# Mutating a nanobody against the lipoprotein Pal

The target is the peptidoglycan-associated lipoprotein Pal from Verrucomicrobiota, possibly a single domain of it. The site consists mostly of loops, bordered by helices and strands, and mixes charged side chains with prolines.

Target sequence: MKVGPGEGPAAVPLAERSKRENMREDREAFKANTVYFDFDSAVVKKSEHSKIDKVASALKAQPTACVEIEGHCDERGTEEYNRALGERRALAVRDYLIQSGLAGDRIFTISYGEDKPAVPGHNEAAWAKNRRAEFILLLPK

Starting nanobody (VHH) sequence: EVQLVESGGGLVQTGDSLRLSCAASGSIPSDDPYAWFRQAPGKQRELVARVLYTGFTKYADFAKVRFTISRDTAKQTVYLQMSSLRPEDTAVYYCAVKKRGQYYWGQGTQVTVSS

Predicted complex (target, then binder):
Amino acid sequence: MKVGPGEGPAAVPLAERSKRENMREDREAFKANTVYFDFDSAVVKKSEHSKIDKVASALKAQPTACVEIEGHCDERGTEEYNRALGERRALAVRDYLIQSGLAGDRIFTISYGEDKPAVPGHNEAAWAKNRRAEFILLLPK
Amino acid sequence: EVQLVESGGGLVQTGDSLRLSCAASGSIPSDDPYAWFRQAPGKQRELVARVLYTGFTKYADFAKVRFTISRDTAKQTVYLQMSSLRPEDTAVYYCAVKKRGQYYWGQGTQVTVSS
């Protein structure tokens, strides 16, 4: 399968995995800034922009910090489809941060697909809370 | 290192029930999904059922009615309750854990269903 350069978000260098592995996680710092998505969508809605702007500002104030963006989906669909959708969600949020002036090598992404729901349930209330991208603050050890 | 040890397999007759157990050890985060896969002779390994830490389950079509996956987080154990067994269920059954998008399997336990 070939991924073309396309007209989408600008290509940026991928962050190094070893740098990420040497950092300390803070899962609480940006919990209120979780980005939510509509069904089957990776579009970062305008109503979610202010949450990402706050993350960008906090990271600019802490030049040695990095961020990991976790992409998540609700239960509907296949594991493989949801892994890919979670990846697109994390990348969309990454692209927003880059357009806000953050260096790409400070941003890591991972997709958990449907594997780590925030809320259990087989209803829209649960699904809406599971369709999300979470921010994990990464600090030097 | 994650370690998964399956047990409970054996030779049974059509219509019988069996419960497979999978003991997990090592440094496994409690929020990783667990699954059962099976592989019949000459066939590819296929998903039977999976369970998330929230209790949410998914089943292959052949397993939806007859099999039940469950987990006991306190014992770090995953179960597969199989009922109304048929000869086509004959396979090696593998317990698996999904860590960061990748499945890791145990050694498997043989289930043989005679007609």

All structures and binding outcomes here are computer predictions, not measurements. Numbering runs sequentially along each chain and follows no antibody scheme. Target residues are marked as Pal's, and all others belong to the binder. Each design is compared with the parent sequence, meaning the best one up to that point.

## Design 1: R50->Y and Y53->R

Would you expect these CDR2 mutations to help the binder engage Pal? No, they are predicted to hinder it severely.

In the parent sequence, R50 forms salt bridges with Pal E79, E114 and D115, while Y53 rests against Pal K116 and P117. The variant has no reliable binding geometry. Plausibly, it suffers from removing a positive charge from an acidic cluster while adding one beside a lysine.

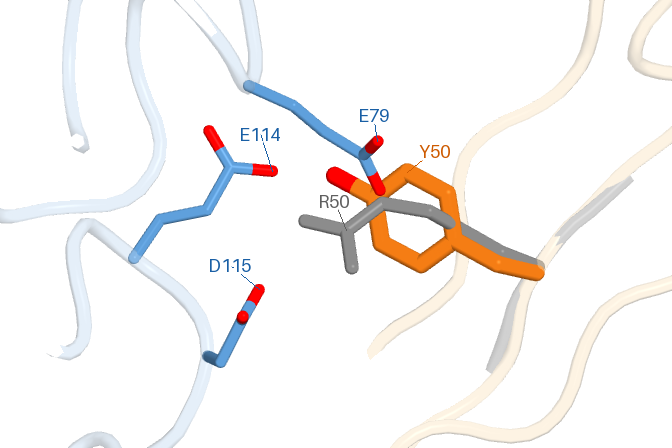
R50->Y is overlaid on the parent pose near Pal E79, E114 and D115, with the old side chain gray, the new one orange and target residues blue. The close-ups each come from a single predicted structure, whose polar contacts are dashed; some don't hold up in repeat predictions, and the text doesn't count them.

## Design 2: P29->E and K58->R

What happens to binding with P29->E and K58->R? It likely goes up a great deal, and both mutations enter the parent sequence.

Position 29 in CDR1 makes no lasting contact before or after. In CDR2, R58 keeps the lysine's salt bridge to Pal E114 and hydrogen bond to the Pal E75 backbone, but not the bond to Pal G77. Arginine's broad charged tip may suit this acidic spot, though the contacts do not explain the gain or show which mutation supplies it.

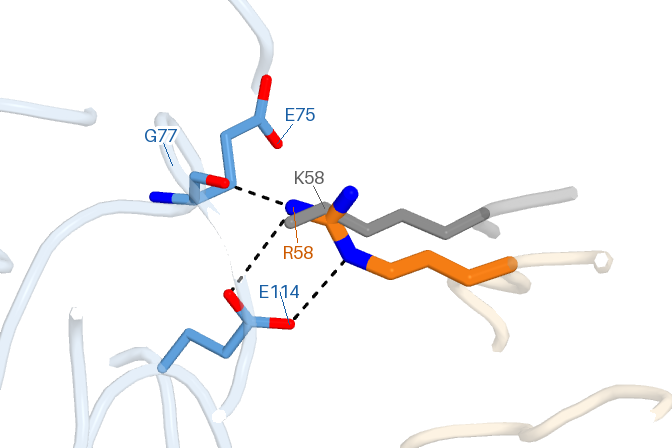
K58->R is shown with Pal E75, G77 and E114.

## Design 3: P33->R and Y103->K

Do these mutations do anything to binding at all? Yes, they greatly weaken predicted binding.

P33 in CDR1 lies against Pal D115, and Y103 in CDR3 touches and hydrogen-bonds to Pal E79. The variant cannot be placed with confidence. Positive side chains look attractive beside these acids, but their length and flexibility may make them poor substitutes for rigid rings.

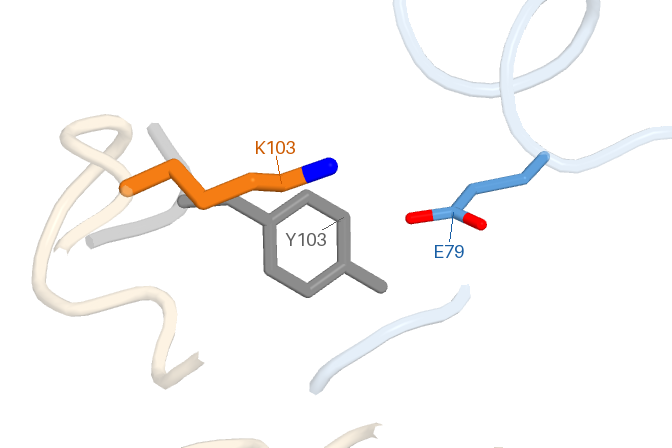
Y103->K is overlaid on the parent pose beside Pal E79.

## Design 4: P33->T and R100->D

Which tag fits this variant: better, worse or tie? Worse, by a wide predicted margin.

R100 in CDR3 forms a salt bridge with Pal E68 and leans on Pal I110, despite the nearby positive charge of Pal R20. Aspartate could relieve that repulsion but might repel the glutamate instead, while threonine replaces the proline touching Pal D115. No dependable pose emerges to separate these effects.

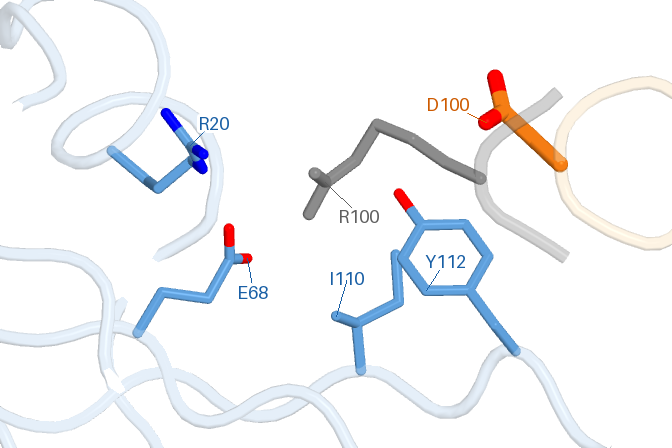
R100->D is shown among Pal R20, E68, I110 and Y112.

## Design 5: R58->K and K98->H

Is binding up, down or flat after these mutations? Sharply down in the prediction.

Position 58 returns to its original lysine. In CDR3, K98 pairs with Pal E79 and D115, salt bridges that a shorter, mostly neutral histidine is unlikely to maintain. Either mutation could contribute, and the variant's placement is too uncertain to reveal new contacts.

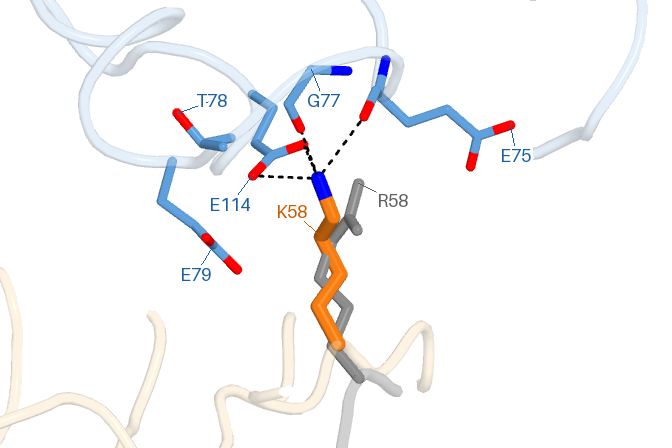
R58->K is shown with Pal E75, G77, T78, E79 and E114.

## Design 6: P33->F and R100->Q

Does this pair cost us anything in binding? Yes, much of the predicted binding is lost.

Phenylalanine may be too bulky where P33 meets Pal D115, and glutamine lacks the charge that pairs R100 with Pal E68. Both ideas rest on the parent's contacts, since the variant yields no trustworthy complex.

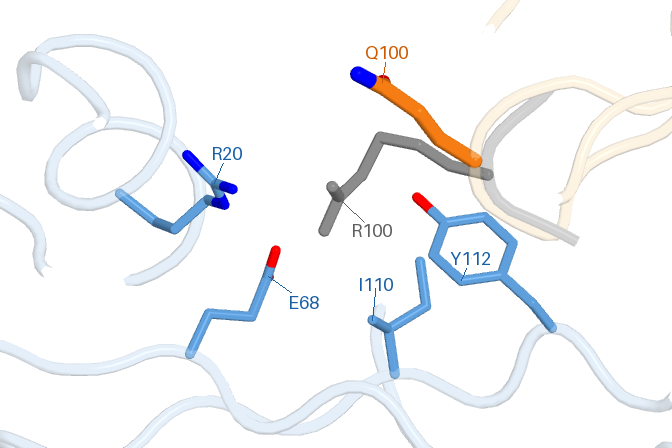
R100->Q is overlaid on the parent pose near Pal R20, E68, I110 and Y112.

## Design 7: K98->R and R100->L

Would you expect these CDR3 mutations to help engagement? No, they are expected to hinder it badly.

Arginine preserves the charge facing Pal E79 and D115, but with a larger tip. Leucine could suit Pal I110, yet cannot form a salt bridge with Pal E68. The variant's pose is unresolved, so poor fit and lost charge both remain possible causes.

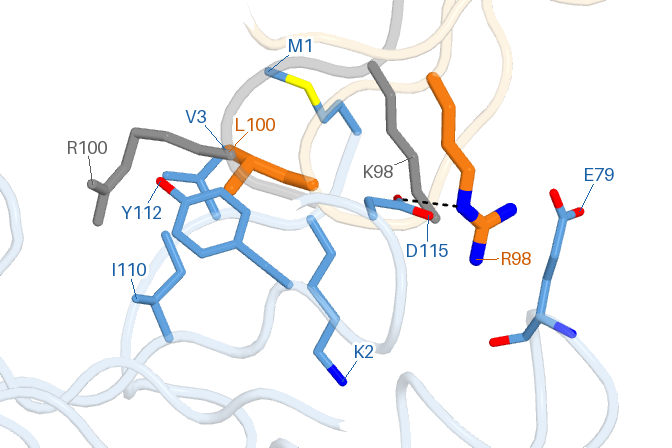
K98->R and R100->L are shown with target residues including Pal E79, I110, Y112 and D115.

## Design 8: Y53->N and R100->Q

What happens to binding in this variant? It likely falls steeply.

The binder shifts on the target. N53 loses the tyrosine's contact with Pal K116 and its hydrogen bond to the Pal P117 backbone. Q100 still touches Pal I110, but the salt bridge to Pal E68 is gone. These smaller, neutral side chains seem to loosen CDR2 and CDR3 together.

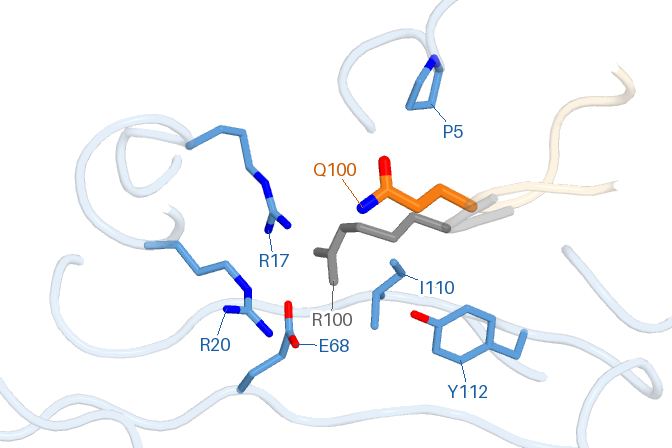
R100->Q is shown with target residues including Pal R20, E68 and I110.

## Design 9: G101->N and Q102->E

Do these CDR3 mutations affect binding at all? Yes, they strengthen predicted binding, and both join the parent sequence.

G101 only grazes Pal S111 and Y112, whereas N101 hydrogen-bonds to Pal R83 and the Pal S111 backbone. An amide can both donate and accept hydrogen bonds, which may outweigh the accompanying loss of Y103's contacts with Pal E79. Position 102 has no stable partner in either form, though its new charge could still matter.

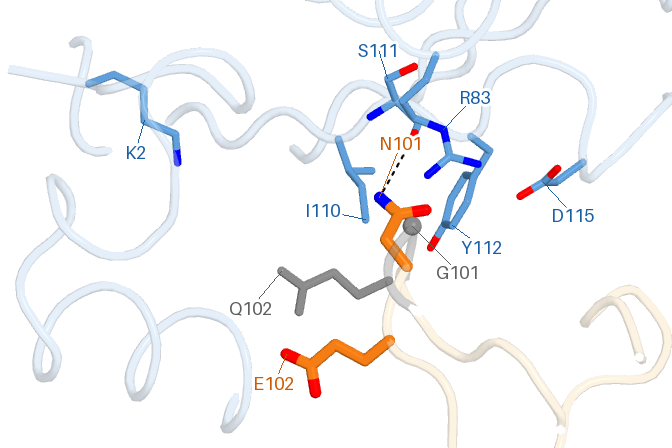
G101->N and Q102->E are shown with target residues including Pal R83, S111 and Y112.

## Design 10: F56->Y and T57->A

Would you tag this CDR2 variant better, worse or tie? A predicted near tie, so the parent sequence stays.

Y56 lies against Pal E75 and H122 just as F56 does, suggesting that the ring does the work and the hydroxyl adds little. Neither threonine nor alanine at 57 makes steady contact.

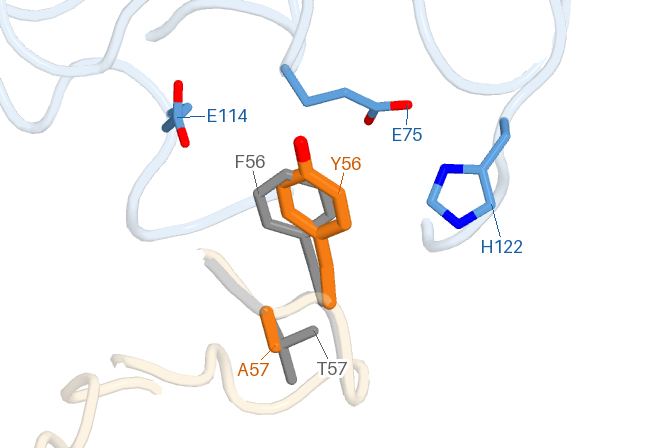
F56->Y and T57->A are shown with Pal E75, E114 and H122.

## Design 11: L52->P and T54->N

Up, down or flat: where does binding go with this CDR2 pair? Far down, the model predicts.

L52 fits against Pal D115 and P117, which P52 hardly reaches. N54 keeps the threonine's contact with Pal P120 but loses Pal P117. Between them, Y53 also lets go of Pal K116 and P117, so the mutations may distort the loop as a whole.

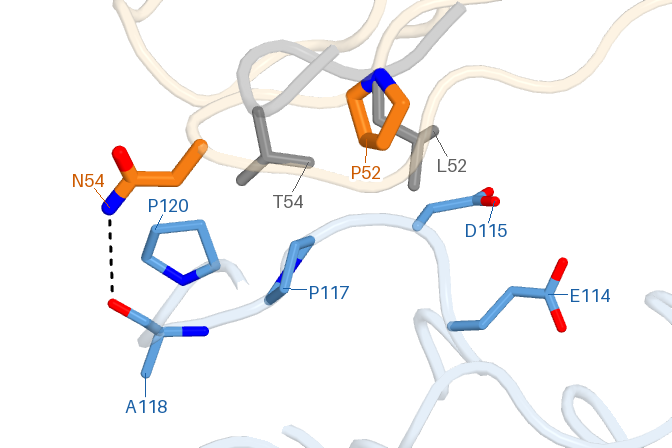
L52->P and T54->N are shown with Pal E114, D115, P117, A118 and P120.

## Design 12: T54->Y and N101->R

Do these mutations cost any binding? Yes, the predicted loss is large.

Y54 retains contact with Pal P117 and P120. R101 rests on Pal I110, giving up the asparagine's hydrogen bonds to Pal R83 and S111, and the binder shifts. A long positive side chain may be unwelcome near Pal R83, although added bulk at 54 could also contribute.

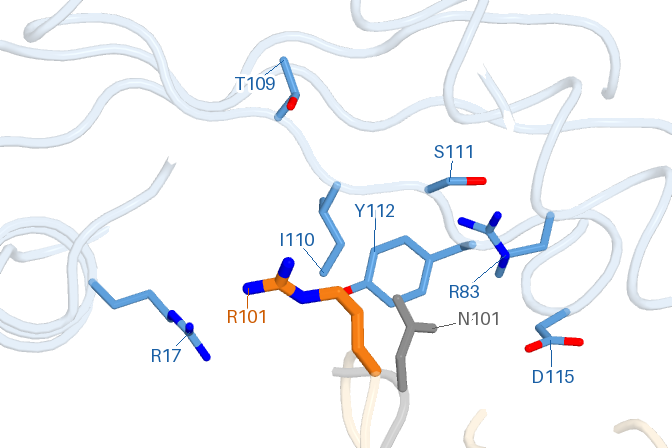
N101->R is shown with target residues including Pal R83, I110 and S111.

## Design 13: D31->Y and R100->A

Would you expect this pair to help the binder engage Pal? No, modelled engagement is far poorer.

D31 in CDR1 forms a salt bridge with Pal K116, as R100 does with Pal E68. Neither tyrosine nor alanine can make such a pairing, which may be why no convincing bound arrangement appears.

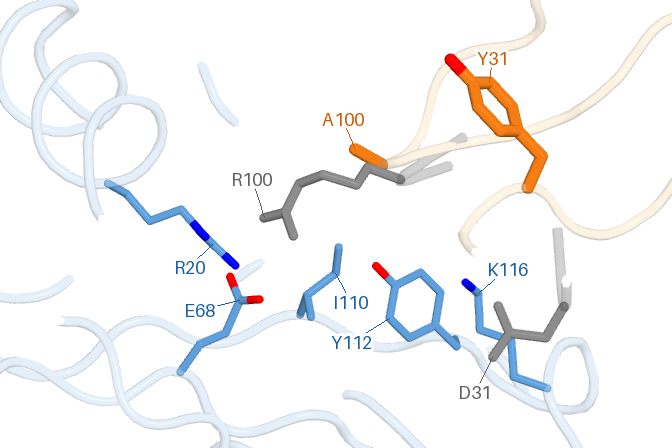
D31->Y and R100->A are overlaid on the parent pose near Pal R20, E68, I110, Y112 and K116.

## Design 14: F56->V and R100->G

What happens to binding with F56->V and R100->G? It likely drops a long way.

In a shifted pose, V56 touches Pal P120 instead of Pal E75 and H122. G100 loses Pal E68 and I110 and merely brushes Pal Y112 and D115. Y103 regains its contacts with Pal E79, apparently too little to offset trimming the large side chains.

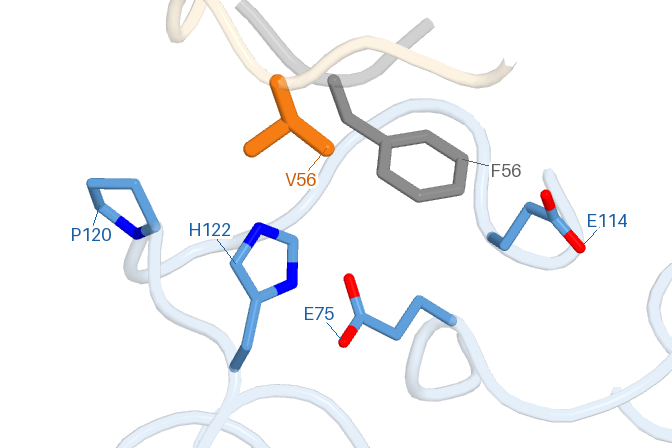
F56->V is shown with Pal E75, E114, P120 and H122.

## Design 15: D31->E and T54->A

Does this pair do anything to binding? Yes, it weakens computed binding substantially.

E31 still touches Pal K116 but forms no salt bridge, and neighboring D32 loses its own. A54 no longer reaches Pal P117 or P120, and Y53 loses its hydrogen bond to the target backbone. Side-chain length may matter at both positions, even where charge is conserved.

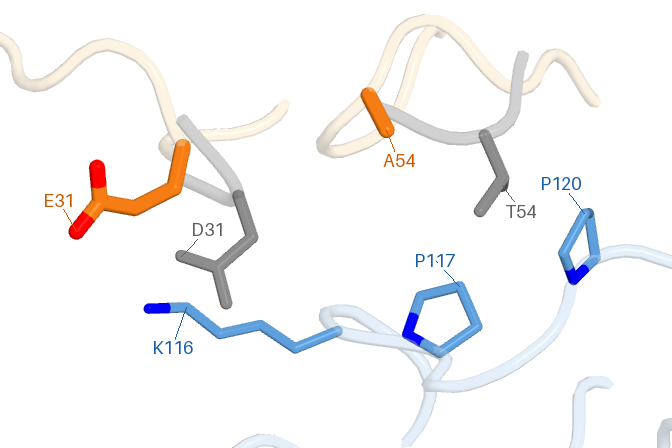
D31->E and T54->A are shown with Pal K116, P117 and P120.

## Design 16: D32->Q and T54->I

Is this variant better, worse or a tie? Much worse, as modelled.

Glutamine removes the charge that pairs D32 in CDR1 with Pal K116. Isoleucine is branched like threonine but larger and without a hydroxyl, so it may fit poorly against Pal P117 and P120. With no reliable pose, the cause stays open.

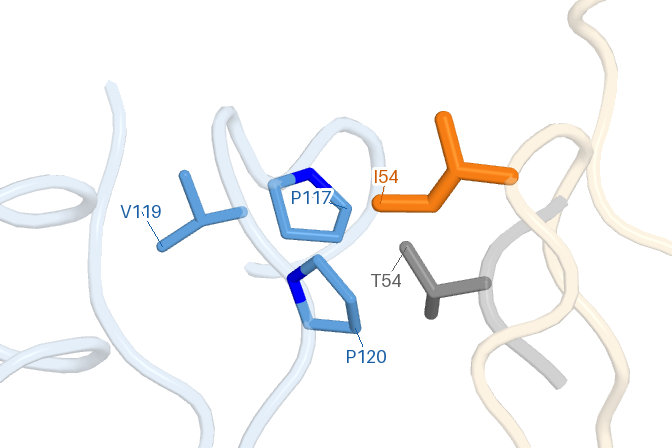
T54->I is shown with Pal P117, V119 and P120.

## Design 17: T54->Y and K98->N

Does binding go up, go down or stay flat with this pair? It is predicted to go down.

The binder shifts, and Y54 spreads along Pal P117 through P120, hydrogen-bonding to the Pal A118 backbone. However, N98 loses the lysine's salt bridges to Pal E79 and D115, and L52 and Y53 give up contacts too. The tyrosine's wider reach apparently fails to repay these losses.

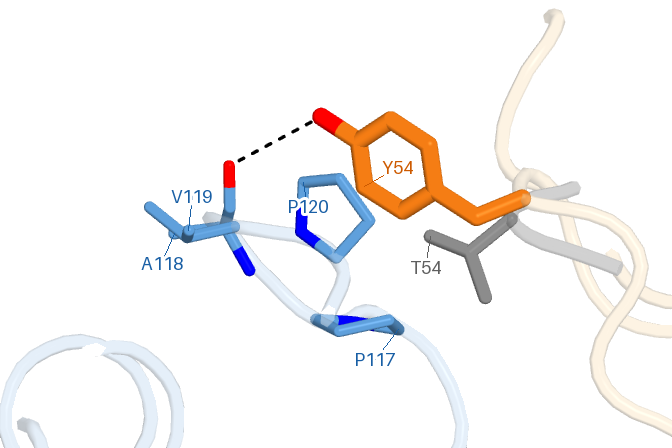
T54->Y is shown with Pal P117, A118, V119 and P120.

## Design 18: Y53->W and T57->A

Do these CDR2 mutations cost us any binding? No, predicted binding improves, and both are kept.

W53 preserves the hydrogen bond to the Pal P117 backbone. It leaves Pal K116 and covers Pal P117, V119 and P120, a nonpolar stretch that plausibly suits its larger ring system. A57 has no steady contact and also appears in the near tie of design 10, so tryptophan is the likelier contributor, though it is never tested alone.

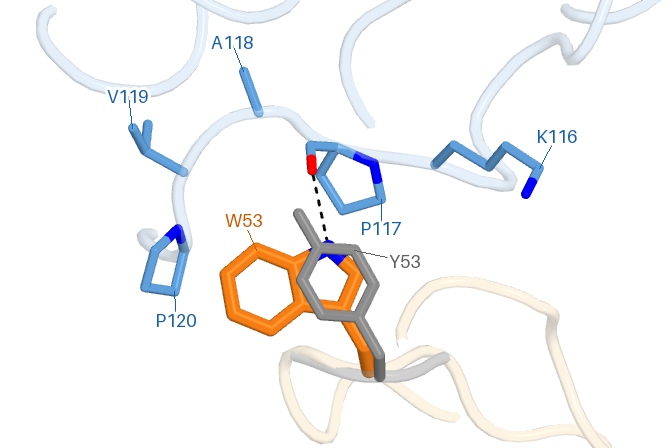
Y53->W is shown with Pal K116, P117, A118, V119 and P120.

## The resulting nanobody

Design 18 is the best overall, with far better predicted binding than the start. It carries P29->E, Y53->W, T57->A, K58->R, G101->N and Q102->E, and its interface is modelled with confidence.

Final sequence: EVQLVESGGGLVQTGDSLRLSCAASGSIESDDPYAWFRQAPGKQRELVARVLWTGFARYADFAKVRFTISRDTAKQTVYLQMSSLRPEDTAVYYCAVKKRNEYYWGQGTQVTVSS

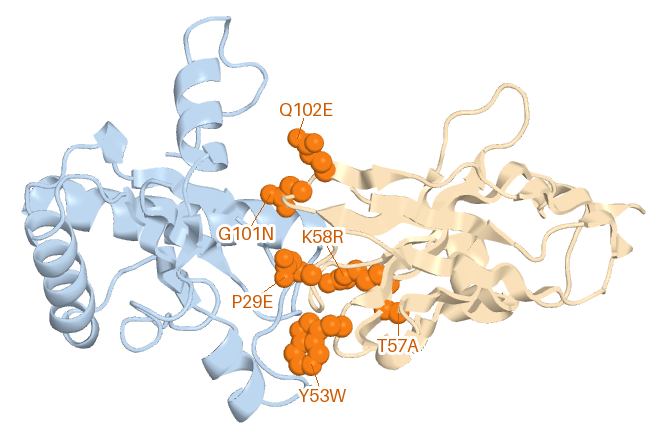
The final complex shows Pal in pale blue and the binder in pale orange, with side chains that differ from the start as orange spheres.

## What Pal wants from a binder

The predictions favor matched charges: R50, R58 and K98 facing the acidic patch of Pal E79, E114 and D115, and the short acids D31 and D32 facing Pal K116. They also favor R100 beside Pal E68 and I110, despite nearby Pal R20. At 101, they prefer a small amide that can hydrogen-bond to Pal R83 and S111.

Along the Pal loop from D115 to P120, the preferred surface combines compact P33 and T54 with nonpolar L52 and a large aromatic at 53. Position 56 appears to accept either phenylalanine or tyrosine against Pal E75.

The predictions disfavor removing salt-bridging charges, shrinking the aromatics, replacing P33 or T54, and putting proline at 52 or arginine at 101. Because every design changes a pair of residues, these preferences for single positions remain inferences.